The starting design is a nanobody that sits across a PX domain-containing protein from the Peronosporaceae, using all three CDR loops and part of its framework. Both chains are numbered sequentially, with no antibody numbering scheme.

Target: MTYEILGVTRANKVMMYHIYAIDRATGERVLSIPKRFSEFNQLHEQLKVMKVPSASNLPKLPKPSVRSFLRGRRSKKTIEIREKAFGDFLHYIRDHEDLHESAAFQQFIAK

Starting binder: DVQLVESGGGLVQPGGSLRLSCAASESILSKSSMAWYRQGPGEQRELVAVIFSTGITFYADSVKGRFTISRDNAKNMVYLLMSNLRPEDTAVYYCNRFSREPWGQGTQVTVSS

In silico complex, binder last:
Amino acid sequence: MTYEILGVTRANKVMMYHIYAIDRATGERVLSIPKRFSEFNQLHEQLKVMKVPSASNLPKLPKPSVRSFLRGRRSKKTIEIREKAFGDFLHYIRDHEDLHESAAFQQFIAK
Amino acid sequence: DVQLVESGGGLVQPGGSLRLSCAASESILSKSSMAWYRQGPGEQRELVAVIFSTGITFYADSVKGRFTISRDNAKNMVYLLMSNLRPEDTAVYYCNRFSREPWGQGTQVTVSS
Repeated sequence: MTYEILGVTRANKVMMYHIYAIDRATGERVLSIPKRFSEFNQLHEQLKVMKVPSASNLPKLPKPSVRSFLRGRRSKKTIEIREKAFGDFLHYIRDHEDLHESAAFQQFIAK
Repeated sequence: DVQLVESGGGLVQPGGSLRLSCAASESILSKSSMAWYRQGPGEQRELVAVIFSTGITFYADSVKGRFTISRDNAKNMVYLLMSNLRPEDTAVYYCNRFSREPWGQGTQVTVSS
């Protein structure tokens, strides 16, 4: 299974990053999981405090910017930076079974 | 390394039912997301069903409403209940943890009148 961000949309002035869970052997899209920036941050914080070997090397996420949110939509460049960072974060989880099978990640993809 | 063994295949008439079983050499099945795949003659392997560790399921459109994936954590088993079988369901069926090598030998299902 791999996780790819294949679209970004607006919902009520919030940017939604569409994660697709894709079976690597067949290319089948198994889940479509829209998530916002704050949900990625929450997951990152939950994984960071886990007492498992892979938690110490979690890829960093971009810092939240309340000011940019309050002033309207994020720039195209900011969205691209976030897509890359979220993608790398999801790929790290994919590659580390202790994180992939964690309750935090499994609940994240279940919503 | 976890070894997965598929069983429960056989010859069945159209409209019939079979239950496939997936056994693991370790208790990892109780904590892992698991999937069933199938490969028909001369075809590529296709995803049939998924059960996530949360219990959420996915089914390929071709089997929705006919197949049920389930888990028995006490027995370290994953099942595929196949109902209302059709000739196009004829394939070798494999269980796997999302396409991790190595694949098992699979179990043959043949649906023929």

Every structure described here is computed, and every gain or loss is an estimate rather than a measurement.

The binder's CDR2 lays F52, I56 and F58 across a largely hydrophobic surface that includes the target's strand residues V30 and L31 and helix residues I109 and A110. Nearby, the binder's S33 and S53 form hydrogen bonds with the target's E101 and Q106, respectively. In CDR3, R97 and R100 pair with the target's E97, while F98 rests on the target's M1. The binder's Y37, L47 and S99 meet the target loop running from D23 to E28. This is the first working design.

The binder's S32 only grazes the target's E101, while its F52 lies against the target's V30, L31 and I109. If the S32N+F52L variant were made, would it be predicted to lose grip? Yes, its grip is expected to loosen sharply, and the starting design stays. No reliable bound arrangement emerges. Leucine may be too small to span the surface the ring covers, but the two changes cannot be judged separately.

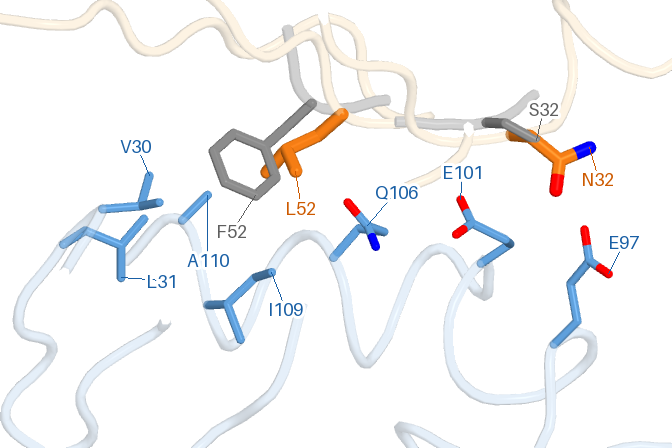
S32N+F52L near the target's V30, L31, E101 and I109, with old side chains in gray, new ones in orange and target residues in blue. Each close-up shows one of several predicted models, with close polar atoms joined by dashes; only those that persist from model to model count as bonds in the text.

In CDR2, S53 touches the target's Q106 and forms a hydrogen bond with it. Does S53A turn this into a better or a worse binder? A far worse one, by prediction, with no dependable placement on the target. Alanine differs from serine only in lacking the hydroxyl, so that small polar group probably helps anchor the loop.

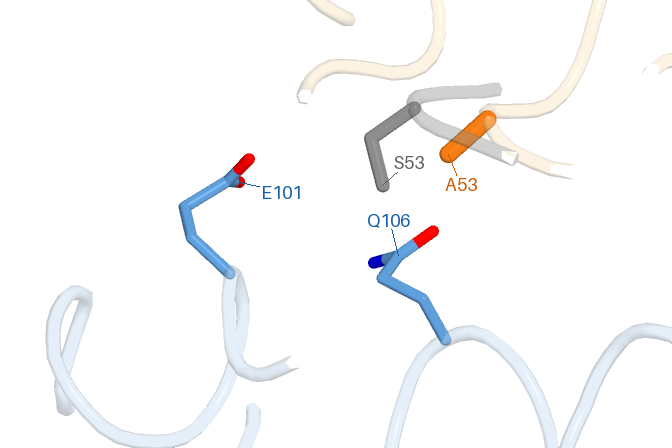
S53A beside the target's E101 and Q106.

The binder's F58 rests against the target's E28 and V30. Does F58M make a better binder? No, the prediction is for a much worse one, and how it would sit is uncertain. Methionine is hydrophobic too, but its flexible chain may be a poor substitute for a flat, rigid ring lying along the strand.

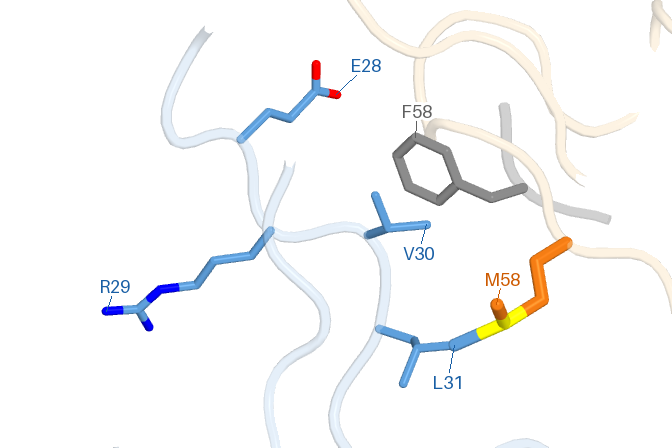
F58M alongside the target's E28, R29, V30 and L31.

The binder's S33 bonds through its backbone to the target's E101, and its F52 covers the target's V30, L31 and I109. Would S33P+F52W loosen the modelled grip? Yes, greatly, and the complex can no longer be placed with confidence. Proline has no backbone NH to offer a glutamate, and tryptophan may crowd the hydrophobic patch. Either could be responsible.

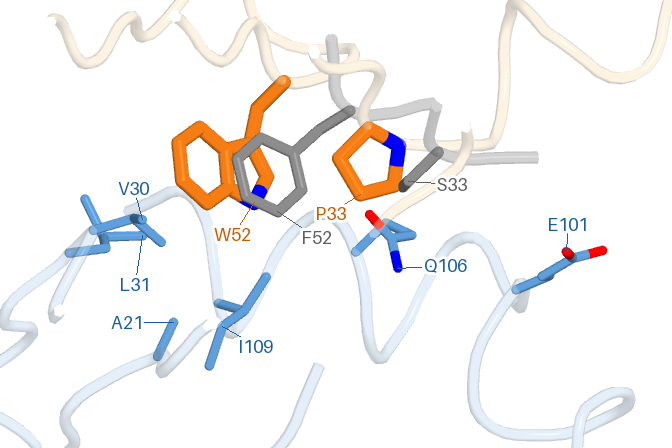
S33P+F52W among the target's V30, L31, E101 and I109.

In CDR3, F98 leans on M1, the first residue of the target chain. Is F98L expected to give a better or a worse binder? A far better one, and it becomes the working design. L98 still touches the target's M1, and their backbones now share a hydrogen bond. The binder's S33 adds a side-chain bond to the target's E101, and its R100 lies against the target's E97. The smaller side chain plausibly lets the loop settle closer while keeping its hydrophobic contact.

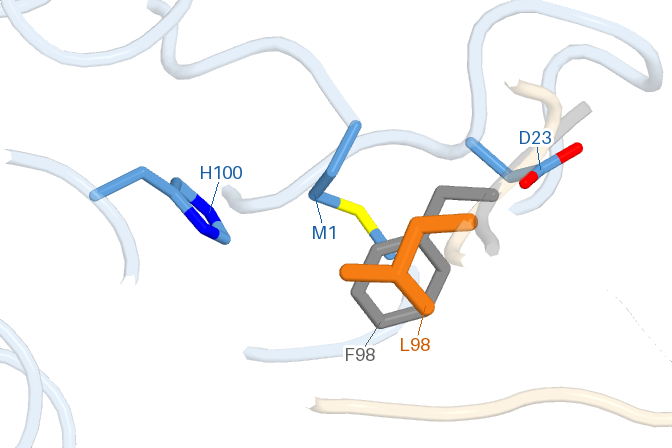
F98L with the target's M1, D23 and H100.

The binder's S33 now holds the target's E101 through both backbone and side chain, and its T54 touches the target's Q106. Does S33F+T54R improve predicted binding? No, it weakens it greatly, so the F98L design stays. F33 meets the target's H100, Q106 and I109 but makes no bond to E101, although the binder's S32 picks one up. R54 only brushes the target's Q107. Losing the serine's bonds is a plausible cause, but this pair alone cannot establish it.

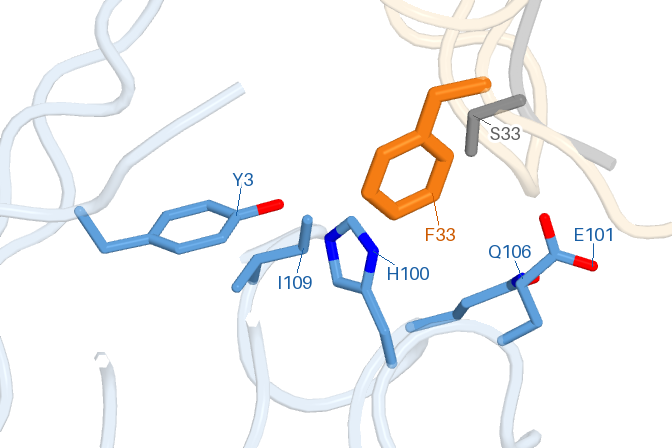
S33F near the target's H100, E101, Q106 and I109.

The binder's T54 rests on the target's Q106, while the adjacent G55 has no lasting contact with the target. Would the T54R+G55A variant be expected to lose grip? No, its predicted grip tightens, and both changes join F98L in the working design. R54 lies along the target's A103 and Q106, and A55 still makes no steady contact. The binder's S53 trades its packing on the target's Q106 for a backbone bond to it and gains a bond to E101. The binder's I56 also reaches the target's I109.

Arginine forms no salt bridge here, so its long side chain may serve as a packing surface, while alanine may steady the turn. Neither change is isolated, so they share the credit.

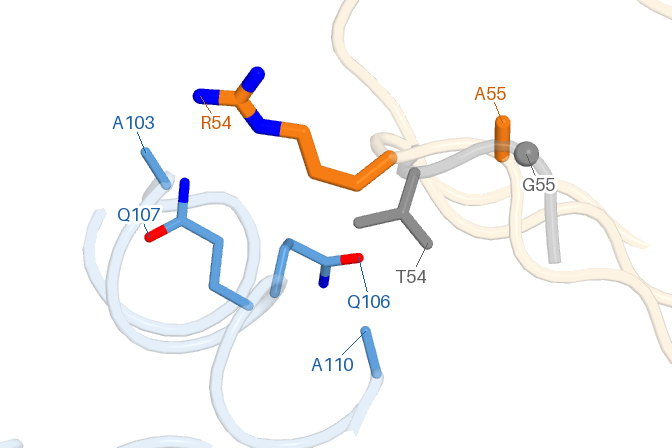
T54R+G55A beside the target's A103, Q106, Q107 and A110.

The binder's S33 bonds to the target's E101, and its I56 sits against the target's I109 and A110. Does S33F+I56H make a better or a worse binder? A much worse one is predicted, with no trustworthy bound structure. Histidine puts a polar ring against nonpolar side chains, which may be costly, but it comes with a change already seen in a poor variant.

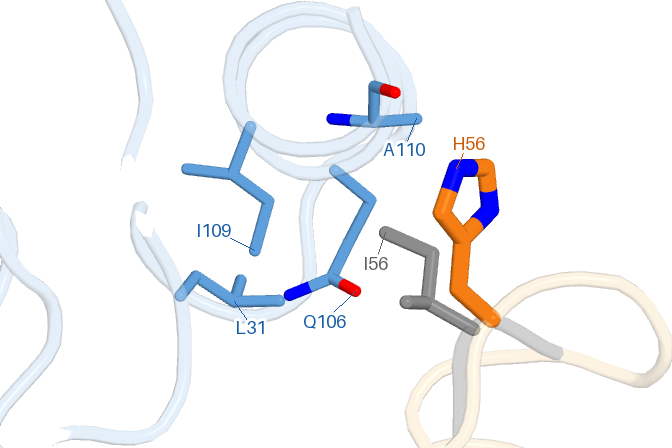
I56H, with the variant laid onto the earlier design's pose, near the target's L31, Q106, I109 and A110.

The binder's L98 touches the target's M1 and bonds to its backbone, while the binder's S33 holds the target's E101. Does S33F+L98R give a better binder? No, a far worse one in the calculation. R98 leaves M1 for a salt bridge with the target's E97, and F33 lies against the target's M1 and H100. The binder's R97 gains a salt bridge with the target's E101, but its S53 loses that partner and its R100 comes close to the target's like-charged R24. The new charge pairs apparently cannot make up for the disrupted hydrogen bonds and possible repulsion.

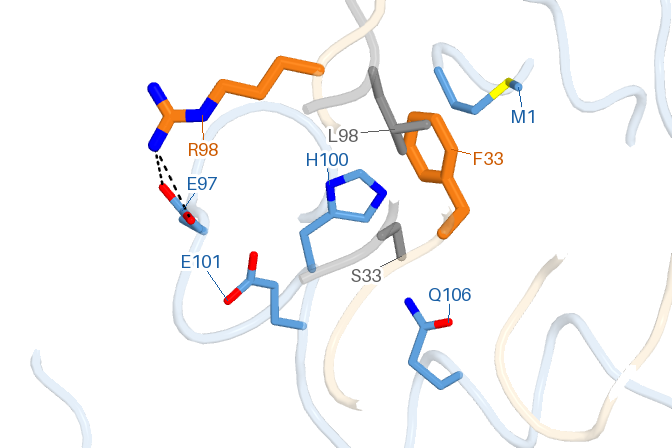
S33F+L98R with the target's M1, E97, H100 and E101.

The binder's I56 covers the target's I109 and A110, and its L98 meets the target's M1. Would I56H+L98R be predicted to weaken the hold? Yes, by a wide margin, and no convincing docking is found. Both changes replace a hydrophobic contact with a polar group, a likely cost, though their shares are unknown.

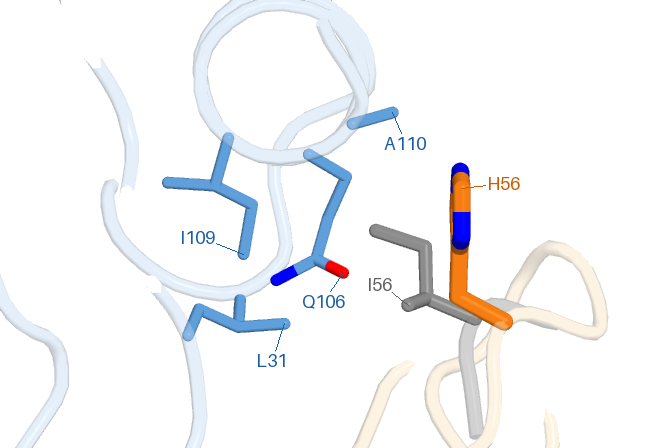
I56H near the target's L31, I109 and A110, with the variant superimposed on the earlier design's pose.

In CDR1, K31 only skims the target's E101, to which the binder's S33 is hydrogen bonded. Is the K31Y+S33F variant a better or a worse binder? Far worse, as modelled, and its position on the target is unresolved. Removing a positive charge and a hydroxyl beside a glutamate could both hurt, but there are no reliable contacts to confirm this.

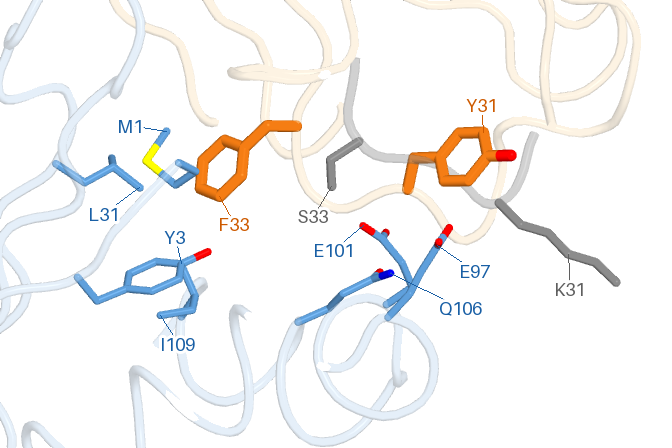
K31Y+S33F near the target's E97, E101, Q106 and I109.

The binder's K31 lies at the fringe of the target's E101, and its I56 contacts the target's I109 and A110. Does K31Y+I56H improve the binder? No, predicted binding falls steeply, again without a credible complex. Every variant containing H56 has this problem, which suggests the site prefers a nonpolar residue, although I56H never appears alone.

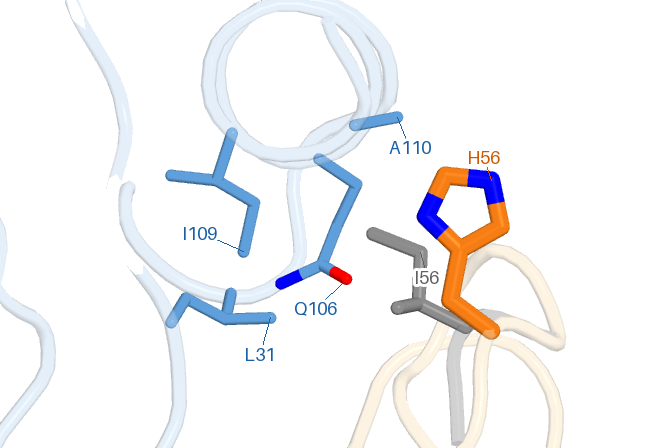
I56H on the earlier design's pose, facing the target's L31, Q106, I109 and A110.

The binder's S33 engages the target's E101 through backbone and hydroxyl. Would S33F by itself loosen the computed grip? Yes, severely. F33 presses on the target's Q106 and I109 and loses the bonds to E101. The binder's S53 also loses its bond to E101 and its backbone bond to Q106. New links from the binder's S32 to the target's E101 and from R100 to the target's E97 do not compensate. The ring seems to disrupt a polar network, and since it is so costly alone, its partners in earlier variants need not be to blame.

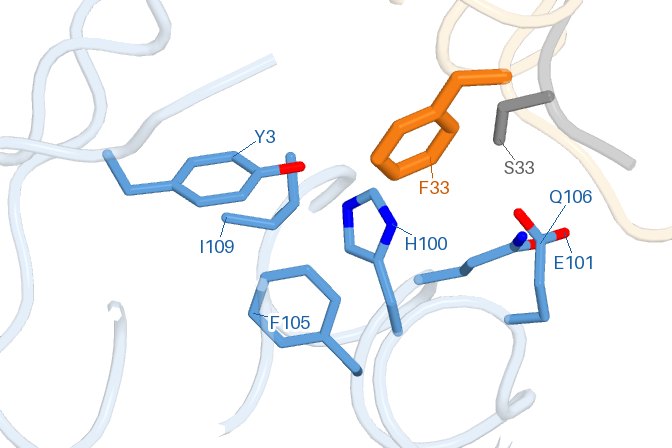
S33F among the target's H100, E101, F105, Q106 and I109.

The binder's K31 hardly reaches the target's E101, while its L98 holds the target's M1. Does K31Y+L98R make a better or a worse binder? A much worse one is expected. Y31 makes only glancing contact with the target's E97 and E101. R98 leaves M1, lies on the target's H100 and forms a salt bridge with E101, which loses its bonds to the binder's S33 and S53. Arginine may be displacing those serines, though the tyrosine's part is not isolated.

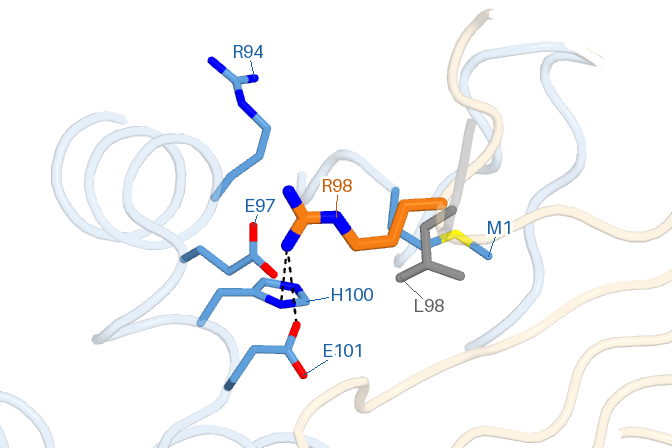
L98R with the target's M1, E97, H100 and E101.

The binder's S53 bonds to the target's E101 and Q106, and its S99 bonds to the target's D23 while touching A25. Does S53Y+S99H make a better binder? No, a far worse one is predicted. Y53 lies against the target's Q106 and keeps the backbone bond, but the side-chain bonds vanish. H99 still touches the target's A25 but loses D23. Both rings probably hold their polar groups too far out to replace serine. Together with S53A, this suggests position 53 needs a hydroxyl on a short side chain.

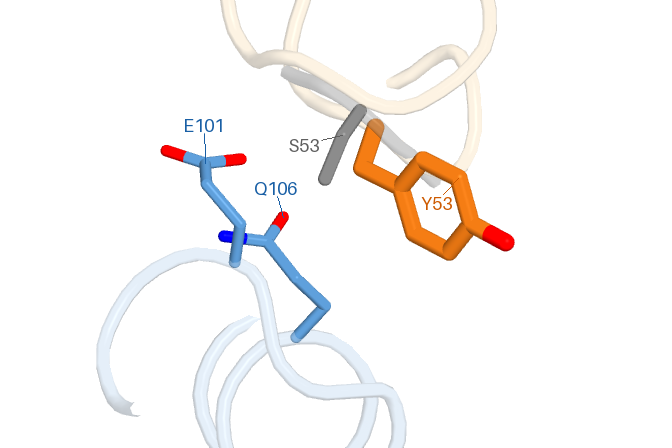
S53Y beside the target's E101 and Q106.

The binder's R54 stretches along the target's A103 and Q106. Would the R54P variant lose grip? Yes, its predicted grip loosens, though less drastically than in the other setbacks. P54 makes no sustained contact, and the neighbouring S53 loses its side-chain bonds to the target's E101 and Q106. Proline probably both removes the packing and bends the loop away from the geometry the serine needs.

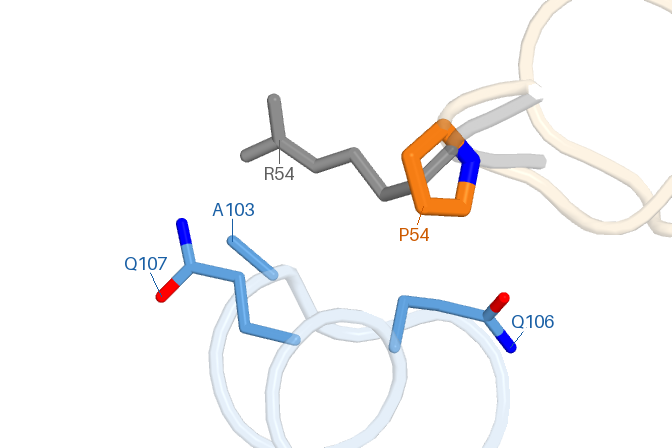
R54P near the target's A103, Q106 and Q107.

The best design overall carries T54R+G55A+F98L. It is predicted to bind far better than the start, and its interface is modelled with confidence.

Final binder: DVQLVESGGGLVQPGGSLRLSCAASESILSKSSMAWYRQGPGEQRELVAVIFSRAITFYADSVKGRFTISRDNAKNMVYLLMSNLRPEDTAVYYCNRLSREPWGQGTQVTVSS

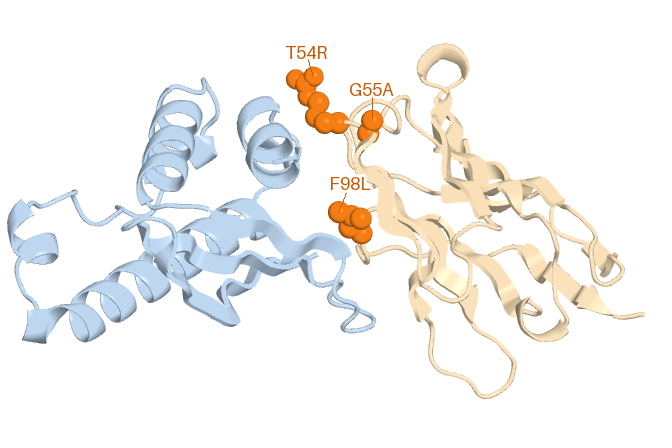
The whole final complex, with the target in pale blue, the binder in pale orange and the side chains that differ from the start as orange spheres.

Against this target, the predictions favor small hydrogen-bonding side chains at the polar sites: serine at binder positions 33 and 53 for the target's E101 and Q106, and probably at 99 for D23. They favor hydrophobic cover over the target's V30, L31, I109 and A110, supplied by the binder's F52, I56 and F58, although only F58 was changed alone. At binder position 98, leucine suits the target's M1 better than phenylalanine, and R54 with A55 suits the helix around the target's Q106. The binder's Y37, L47, R97 and R100 remain in contact throughout the improvements but are untested.

The predictions argue against bulky rings in place of the bonding serines, losing the hydroxyl at 53, methionine at 58 and proline at 54. With less certainty, they also disfavor polar replacements at 56 and 98. An extra salt bridge appears to be a poor trade when it costs the hydrogen bonds around the target's E101.